The target is a Gfo/Idh/MocA family oxidoreductase from unclassified Caldilineaceae, possibly one domain of it: MTLRAGIVGCGGISRAHATAYANLEGVTLSALCDINPKALNTRADEHDVSARYTDYEKMFRQEELDVISVCTHAPLHGPVAIAAARHGVNVLSEKPLSVDLQTADKMLAA
The binder is a nanobody, numbered sequentially along the chain, and this starting design is the first current lead: QVQLQESGGGLVQAGGSLRLSCAASGSTGPIIKMGWYRQAPGKEREFVAAISSRGSTNYADSVKGRFTISRDNAKNTVYLQMNSLKPEDTAVYYCAVFVLAGLIMQYWGQGTQVTVSS
Structures and outcomes alike are computed: no measured affinity stands behind any statement about binding here.

Mutant 1 carries I32Y in CDR1 with V97I and L103Y in CDR3. In the lead, I32 packs against target L3, D66 and N90. V97 only grazes target M1, and L103 has slight contact with target S98, V99 and D100. How does adding two aromatic rings and a slightly larger aliphatic side chain affect predicted binding?

Result: Predicted binding is essentially unchanged, and the current lead stays. Y32 keeps its packing on target L3 and D66 and adds an H-bond to D66, but loses N90. I97 has no steady contact, and Y103 makes only light ones. The pose shifts: binder R45 gains a salt bridge with target E25, while Y37 loses its H-bond to the backbone of M1. The gains and losses may roughly cancel.

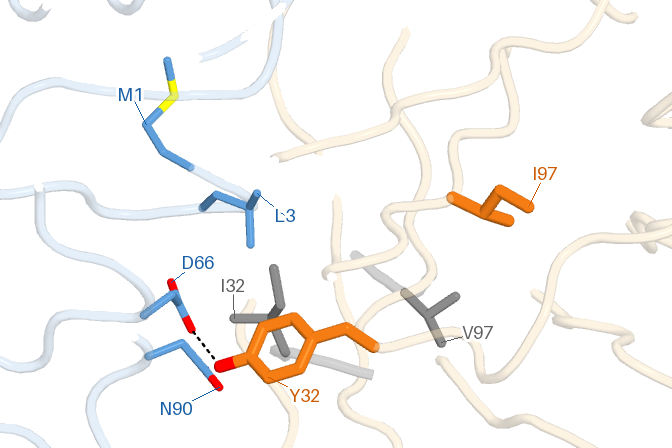
Close-up of I32Y and V97I, with the old side chains gray, the new ones orange, and target residues M1, L3, D66 and N90 blue. Dashes in these pictures mark polar contacts in a single prediction; the text goes by what most predictions agree on, which may be fewer bonds.

Mutant 2 combines S53I in CDR2 with A96Y and L103V in CDR3. S53 sits lightly against target G88 and N90, A96 brushes target M1, and L103 lies at the edge of target S98, V99 and D100. Can these places take a greasy side chain, a bulky ring and a shorter aliphatic one?

Result: The combination is strongly disfavored by the calculation, so the lead stays. The model does not settle on a dependable pose, which leaves no new contacts to interpret. One possible reason is size: isoleucine and tyrosine are both much larger than the residues they replace. The three changes cannot be separated.

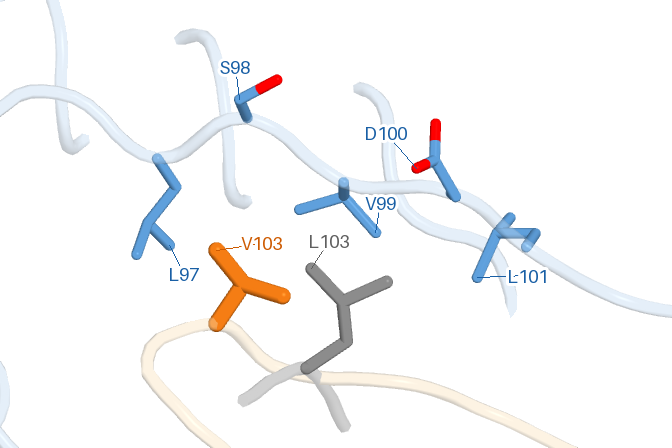
Close-up of L103V beside target residues L97, S98, V99, D100 and L101.

Mutant 3 changes I32T and K33D in CDR1 and L103I in CDR3. I32 packs on target L3, D66 and N90. K33 packs on target M1 and L3, H-bonds to the backbone of T2 and forms a salt bridge with D66. L103 touches target S98, V99 and D100 only lightly. What follows from reversing the charge at 33 while making 32 smaller and more polar?

Result: Predicted binding is far weaker, and the lead is kept. No reliable placement emerges for the new side chains. K33D puts a negative charge where a positive one faced the acidic D66, so repulsion is a likely contributor, though I32T may also cost nonpolar packing.

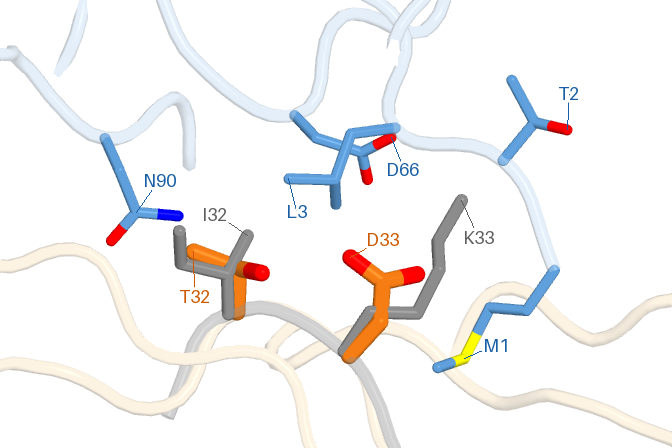
Close-up of K33D and I32T, the variant laid onto the earlier design's pose, near target residues M1, T2, L3, D66 and N90.

Mutant 4 makes two CDR3 changes, F98W and L100V. F98 packs on target M1, L3 and G26, and L100 packs on target L92. Does a larger ring at 98, paired with a shorter side chain at 100, suit this surface?

Result: The mutant underperforms the current lead in silico, which therefore stands. Its pose is too uncertain to show what W98 and V100 touch. Both residues remain nonpolar, so a mismatch in size is the simplest inference, with no way to tell which change matters more.

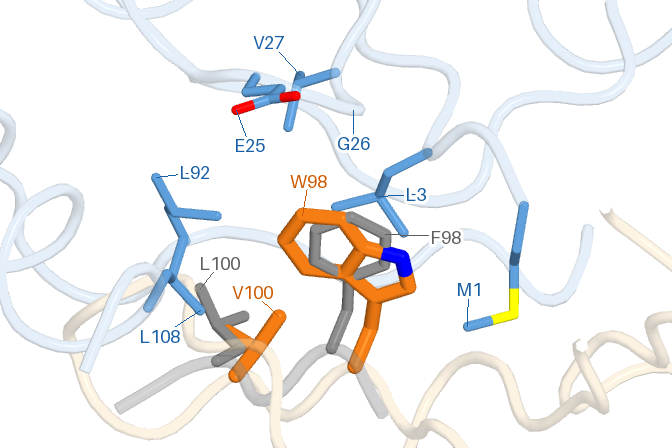
Close-up of F98W and L100V near target residues M1, L3, E25, G26, V27, L92 and L108.

Mutant 5 brings P30I in CDR1 together with L103F and M105P in CDR3. P30 lightly touches target N90, L103 meets target S98, V99 and D100 at its edge, and M105 does the same with target L101 and Q102. What happens when 103 gains an aromatic ring, 30 loses a proline and 105 gains one?

Result: This set is computed to be very unfavorable, and the lead does not change. The modelled interface is not dependable enough to assign contacts. Proline restricts the backbone, so M105P may disturb the loop, but the trial does not isolate it from the other two changes.

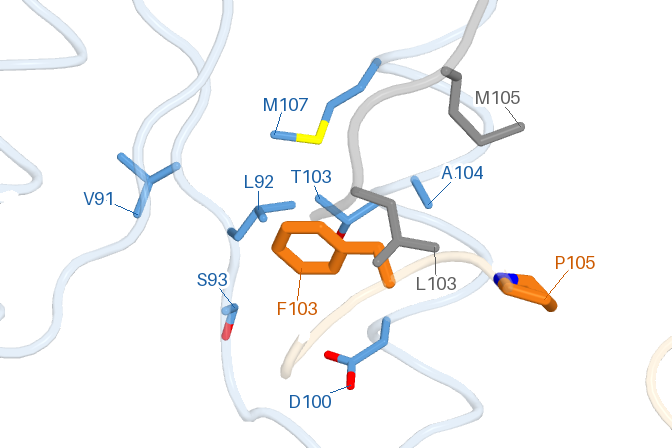
Close-up of L103F and M105P near target residues V91, L92, S93, D100, T103, A104 and M107.

Mutant 6 has R54F in CDR2, with G102S and L103F in CDR3. R54 makes light contact with target E64, L65, H87 and G88. G102 just reaches target L92, and L103 has its slight contacts with target S98, V99 and D100. How does the interface respond to two phenylalanines and a small polar residue?

Result: Predicted binding is stronger, and this mutant becomes the current lead. F103 now packs on target A20, Y21, L24 and L92, while F54 packs on G88. S102 lightly touches L92 and S93. The pose shifts, and S56 loses its H-bond to target E64. The added nonpolar packing plausibly outweighs that loss, although the three changes arrive together.

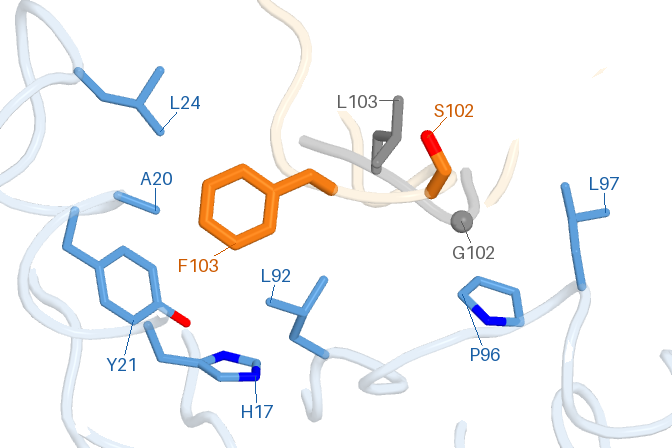
Close-up of L103F and G102S near target residues H17, A20, Y21, L24, L92, P96 and L97.

Mutant 7 pairs K33L in CDR1 with S56K in CDR2. K33 packs on target M1, L3 and D66, H-bonds to the backbone of T2 and holds a salt bridge with D66. S56 now only skims target E64. What is the net effect of removing a positive charge at 33 and adding one at 56?

Result: Predicted binding is weaker, so the lead stays. The new contacts cannot be read with confidence. Leucine can pack but cannot form a salt bridge with D66, which may explain the drop. Whether K56 helps or harms is hidden by the pairing.

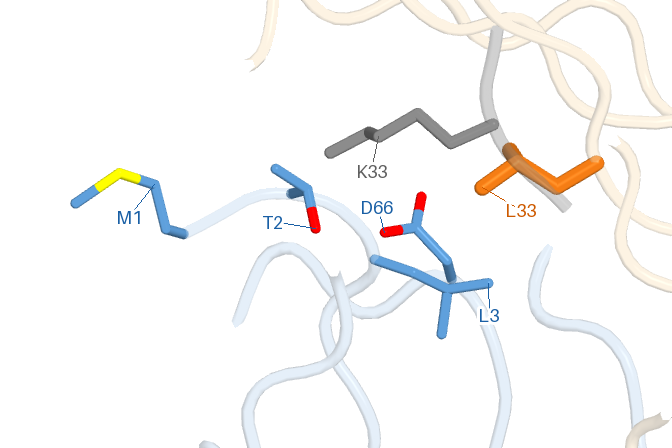
Close-up of K33L near target residues M1, T2, L3 and D66.

Mutant 8 changes S56G in CDR2 and F98Y and F103L in CDR3. S56 grazes target E64. F98 packs on target M1, L3, G26 and V27, and F103 packs on target A20, Y21, L24 and L92. Can the design accept a hydroxyl on one ring and the loss of the other?

Result: The calculation disfavors it by a wide margin, and the current lead remains. The predicted pose is not trustworthy at any of the three positions. Tyrosine brings polarity to a mostly nonpolar patch, and leucine gives up an aromatic ring, so either could contribute.

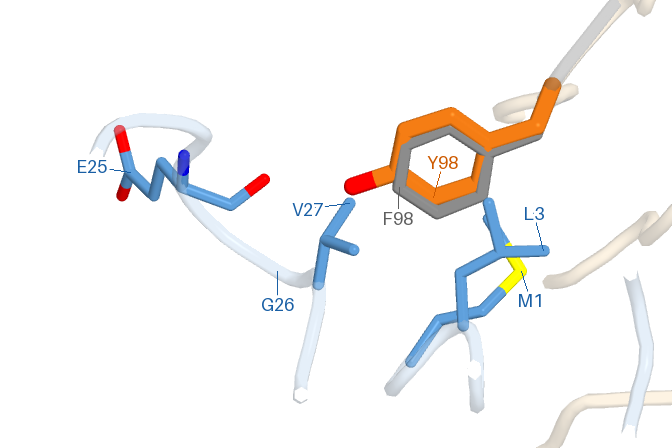
Close-up of F98Y, the variant laid onto the earlier design's pose, near target residues M1, L3, E25, G26 and V27.

Mutant 9 changes P30L in CDR1, and A50N and S56P in CDR2. P30 packs on target L108, A50 packs on target M1, and S56 sits close to target E64 with little contact. Is there room here for a larger nonpolar residue, a polar amide and a new proline?

Result: In silico the mutant falls far short of the lead, which carries on. Where the three new residues would sit remains unclear. A50N replaces a small nonpolar side chain with a larger polar one beside M1, a plausible cost, but S56P and P30L could matter as well.

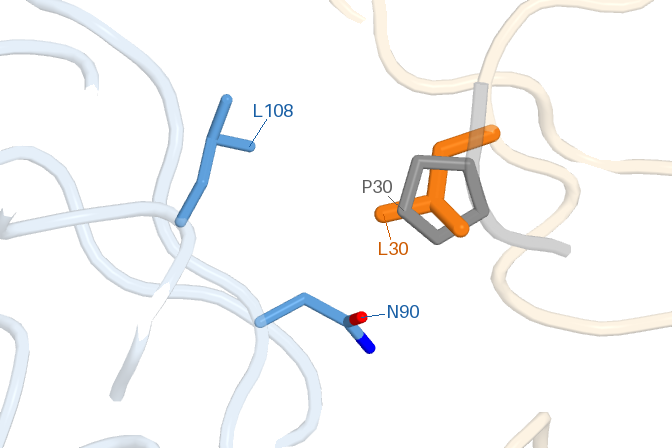
Close-up of P30L near target residues N90 and L108.

Mutant 10 takes M34I in CDR1 with A101I and F103Y in CDR3. M34 makes slight contact with target M1, A101 does so with target L92, and F103 packs on target A20, Y21, L24 and L92. Does the lead tolerate a branched side chain at 34, more bulk at 101 and a hydroxyl at 103?

Result: Predicted binding is much weaker, and the lead is unchanged. The model offers no firm view of the altered contacts. F103Y keeps the ring but adds polarity among largely nonpolar neighbors, while A101I adds bulk near L92. Either is a reasonable suspect, and neither is isolated.

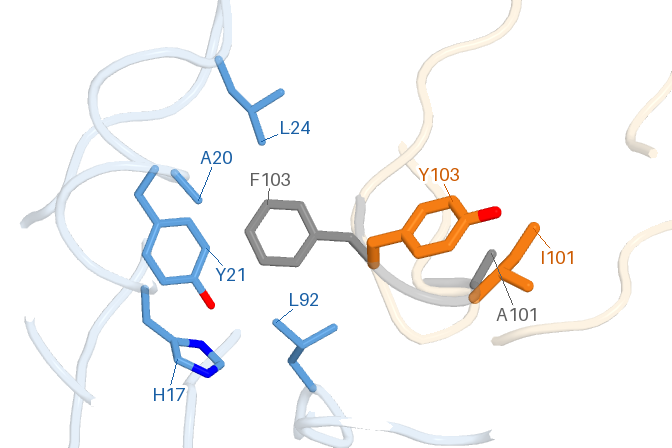
Close-up of F103Y and A101I, the variant laid onto the earlier design's pose, near target residues H17, A20, Y21, L24 and L92.

Mutant 11 changes F54S in CDR2, and F98I and A101V in CDR3. F54 packs on target G88. F98 packs on target M1, L3, G26 and V27, and A101 lightly meets target L92. What becomes of the interface when both phenylalanines give way to non-aromatic residues?

Result: The set is computed to be highly unfavorable, leaving the lead in place. No contact of the new residues can be stated with confidence. Losing two broad aromatic surfaces probably reduces packing, though the share due to each change is unknown.

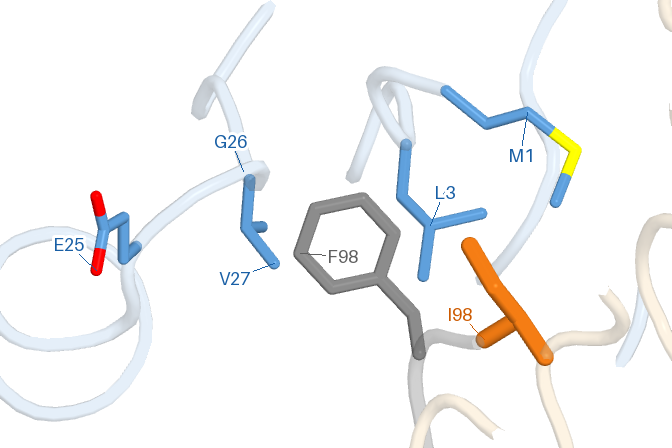
Close-up of F98I near target residues M1, L3, E25, G26 and V27.

Mutant 12 joins I32M in CDR1 to F98W and L100E in CDR3. I32 packs on target L3 and D66, F98 on target M1, L3, G26 and V27, and L100 on target L92. How does this region receive a flexible side chain, a larger ring and a negative charge?

Result: The lead outperforms this mutant by a large margin in silico and is retained. The predicted arrangement is too unsure to describe. Glutamate is charged where leucine packed on nonpolar L92, so L100E is a likely burden, but it is not tested alone.

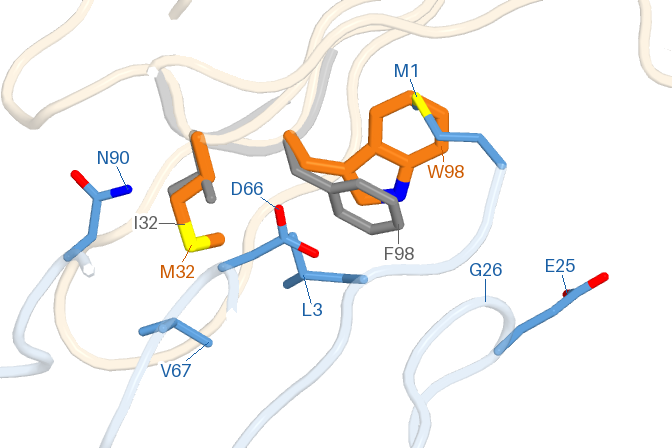
Close-up of F98W and I32M, the variant laid onto the earlier design's pose, near target residues M1, L3, E25, G26, D66, V67 and N90.

Mutant 13 changes S53N in CDR2, and F98M and F103V in CDR3. S53 H-bonds to target N90. F98 packs on target M1, L3, G26 and V27, and F103 packs on target A20, Y21, L24 and L92. Can a longer polar residue at 53 go together with aliphatic replacements at 98 and 103?

Result: Predicted binding drops sharply, and the lead stands. The new side chains have no dependable modelled positions. Both changes in CDR3 remove an aromatic ring, which may cost packing. S53N cannot be judged from this combination.

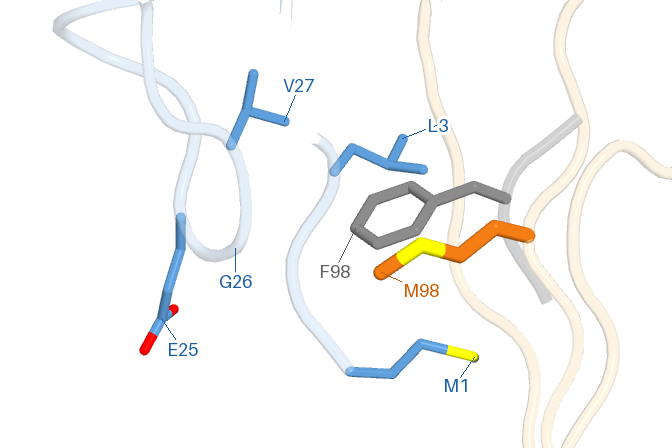
Close-up of F98M near target residues M1, L3, E25, G26 and V27.

Mutant 14 combines I31V in CDR1 with S53N in CDR2. I31 has no steady contact with the target, while S53 H-bonds to target N90. What do a slightly smaller residue at 31 and a longer polar one at 53 do to the prediction?

Result: The pair is favored by the calculation and becomes the current lead. N53 keeps the H-bond to target N90, V31 still makes no steady contact, and I32 no longer packs on D66. These contacts do not explain the gain, and the two changes remain unseparated.

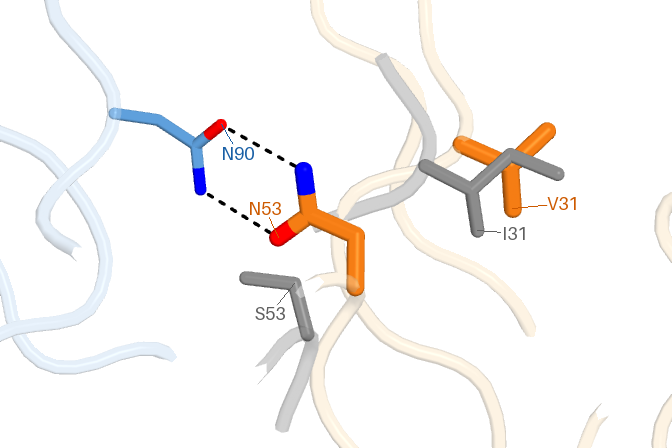
Close-up of S53N and I31V near target residue N90.

Mutant 15 makes I104V and Q106R in CDR3. I104 packs on target L3, L24 and V67, and Q106 lies near target E25 with only slight contact. Is trimming one aliphatic side chain while adding a positive charge a good exchange?

Result: The mutant outperforms the previous lead in silico and replaces it. R106 packs on target E25 and forms a salt bridge with it, while V104 keeps only L3. Binder L100 also gains packing on V67. Opposite charges at R106 and E25 offer a likely reason, though I104V comes with it.

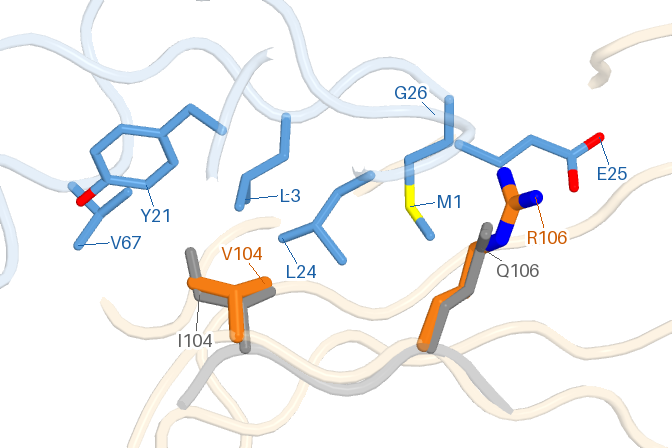
Close-up of I104V and Q106R near target residues M1, L3, Y21, L24, E25, G26 and V67.

Mutant 16 changes P30I in CDR1, S56R in CDR2 and M105E in CDR3. None of the three old residues makes steady contact with the target in the current lead. Can new side chains here find partners?

Result: Predicted binding is stronger again, and this mutant takes over as the lead. R56 forms a salt bridge with target D66 and H-bonds to the backbone of L65 and G88. I30 and E105 make no steady contact. Elsewhere, V104 regains packing on L24, and R106 H-bonds to the backbone of E25. The long, positively charged R56 is the likeliest contributor, but this is an inference from a triple change.

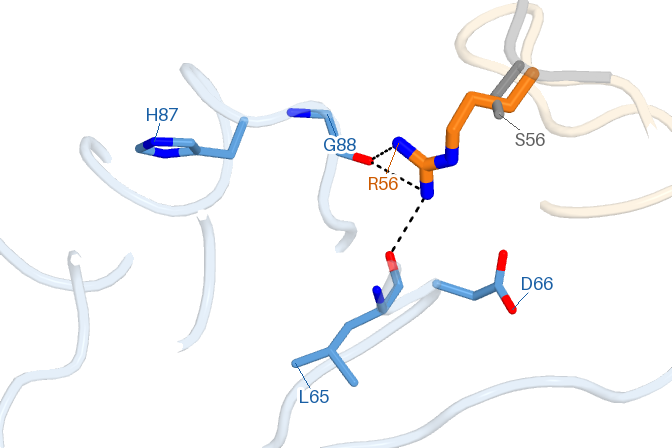
Close-up of S56R near target residues L65, D66, H87 and G88.

Mutant 16 is the overall best, with predicted binding far stronger than the starting design's. Its sequence is: QVQLQESGGGLVQAGGSLRLSCAASGSTGIVIKMGWYRQAPGKEREFVAAISNFGRTNYADSVKGRFTISRDNAKNTVYLQMNSLKPEDTAVYYCAVFVLASFVERYWGQGTQVTVSS

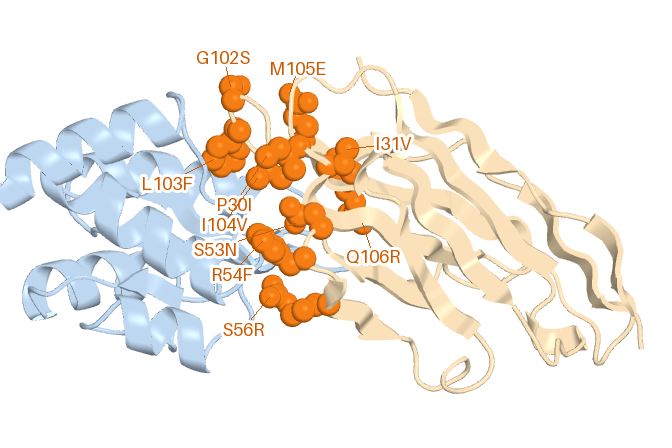
The whole final complex, with the target pale blue, the binder pale orange, and the side chains that differ from the start shown as orange spheres.

For this target, the predictions favor a nonpolar core edged with positive charge. Phenylalanine at 98 packs on target M1, L3, G26 and V27; every mutant replacing it with W, Y, I or M does worse, always alongside other changes. Phenylalanine at 103 suits the patch of A20, Y21, L24 and L92, and mutants that later replace it with L, Y or V all fare far worse. Yet L103F also appears in one poor early combination, so its surroundings matter. Leucine at 100 packs on V67 and L92, and the mutants with V or E there lose ground.

Positive side chains suit the acidic residues: K33 and R56 pair with D66, and R106 sits by E25. Losing K33 coincides with weaker predictions both times. At 56, arginine appears in a favored mutant, while lysine, glycine and proline appear only in disfavored ones. At 53, a polar residue able to H-bond to N90 fits the best designs.

The predictions advise against a negative charge at 33 or 100, and caution against polar bulk at 50, larger side chains at 101 and proline at 56 or 105. Those cautions are tentative, because each such change was tried only in company.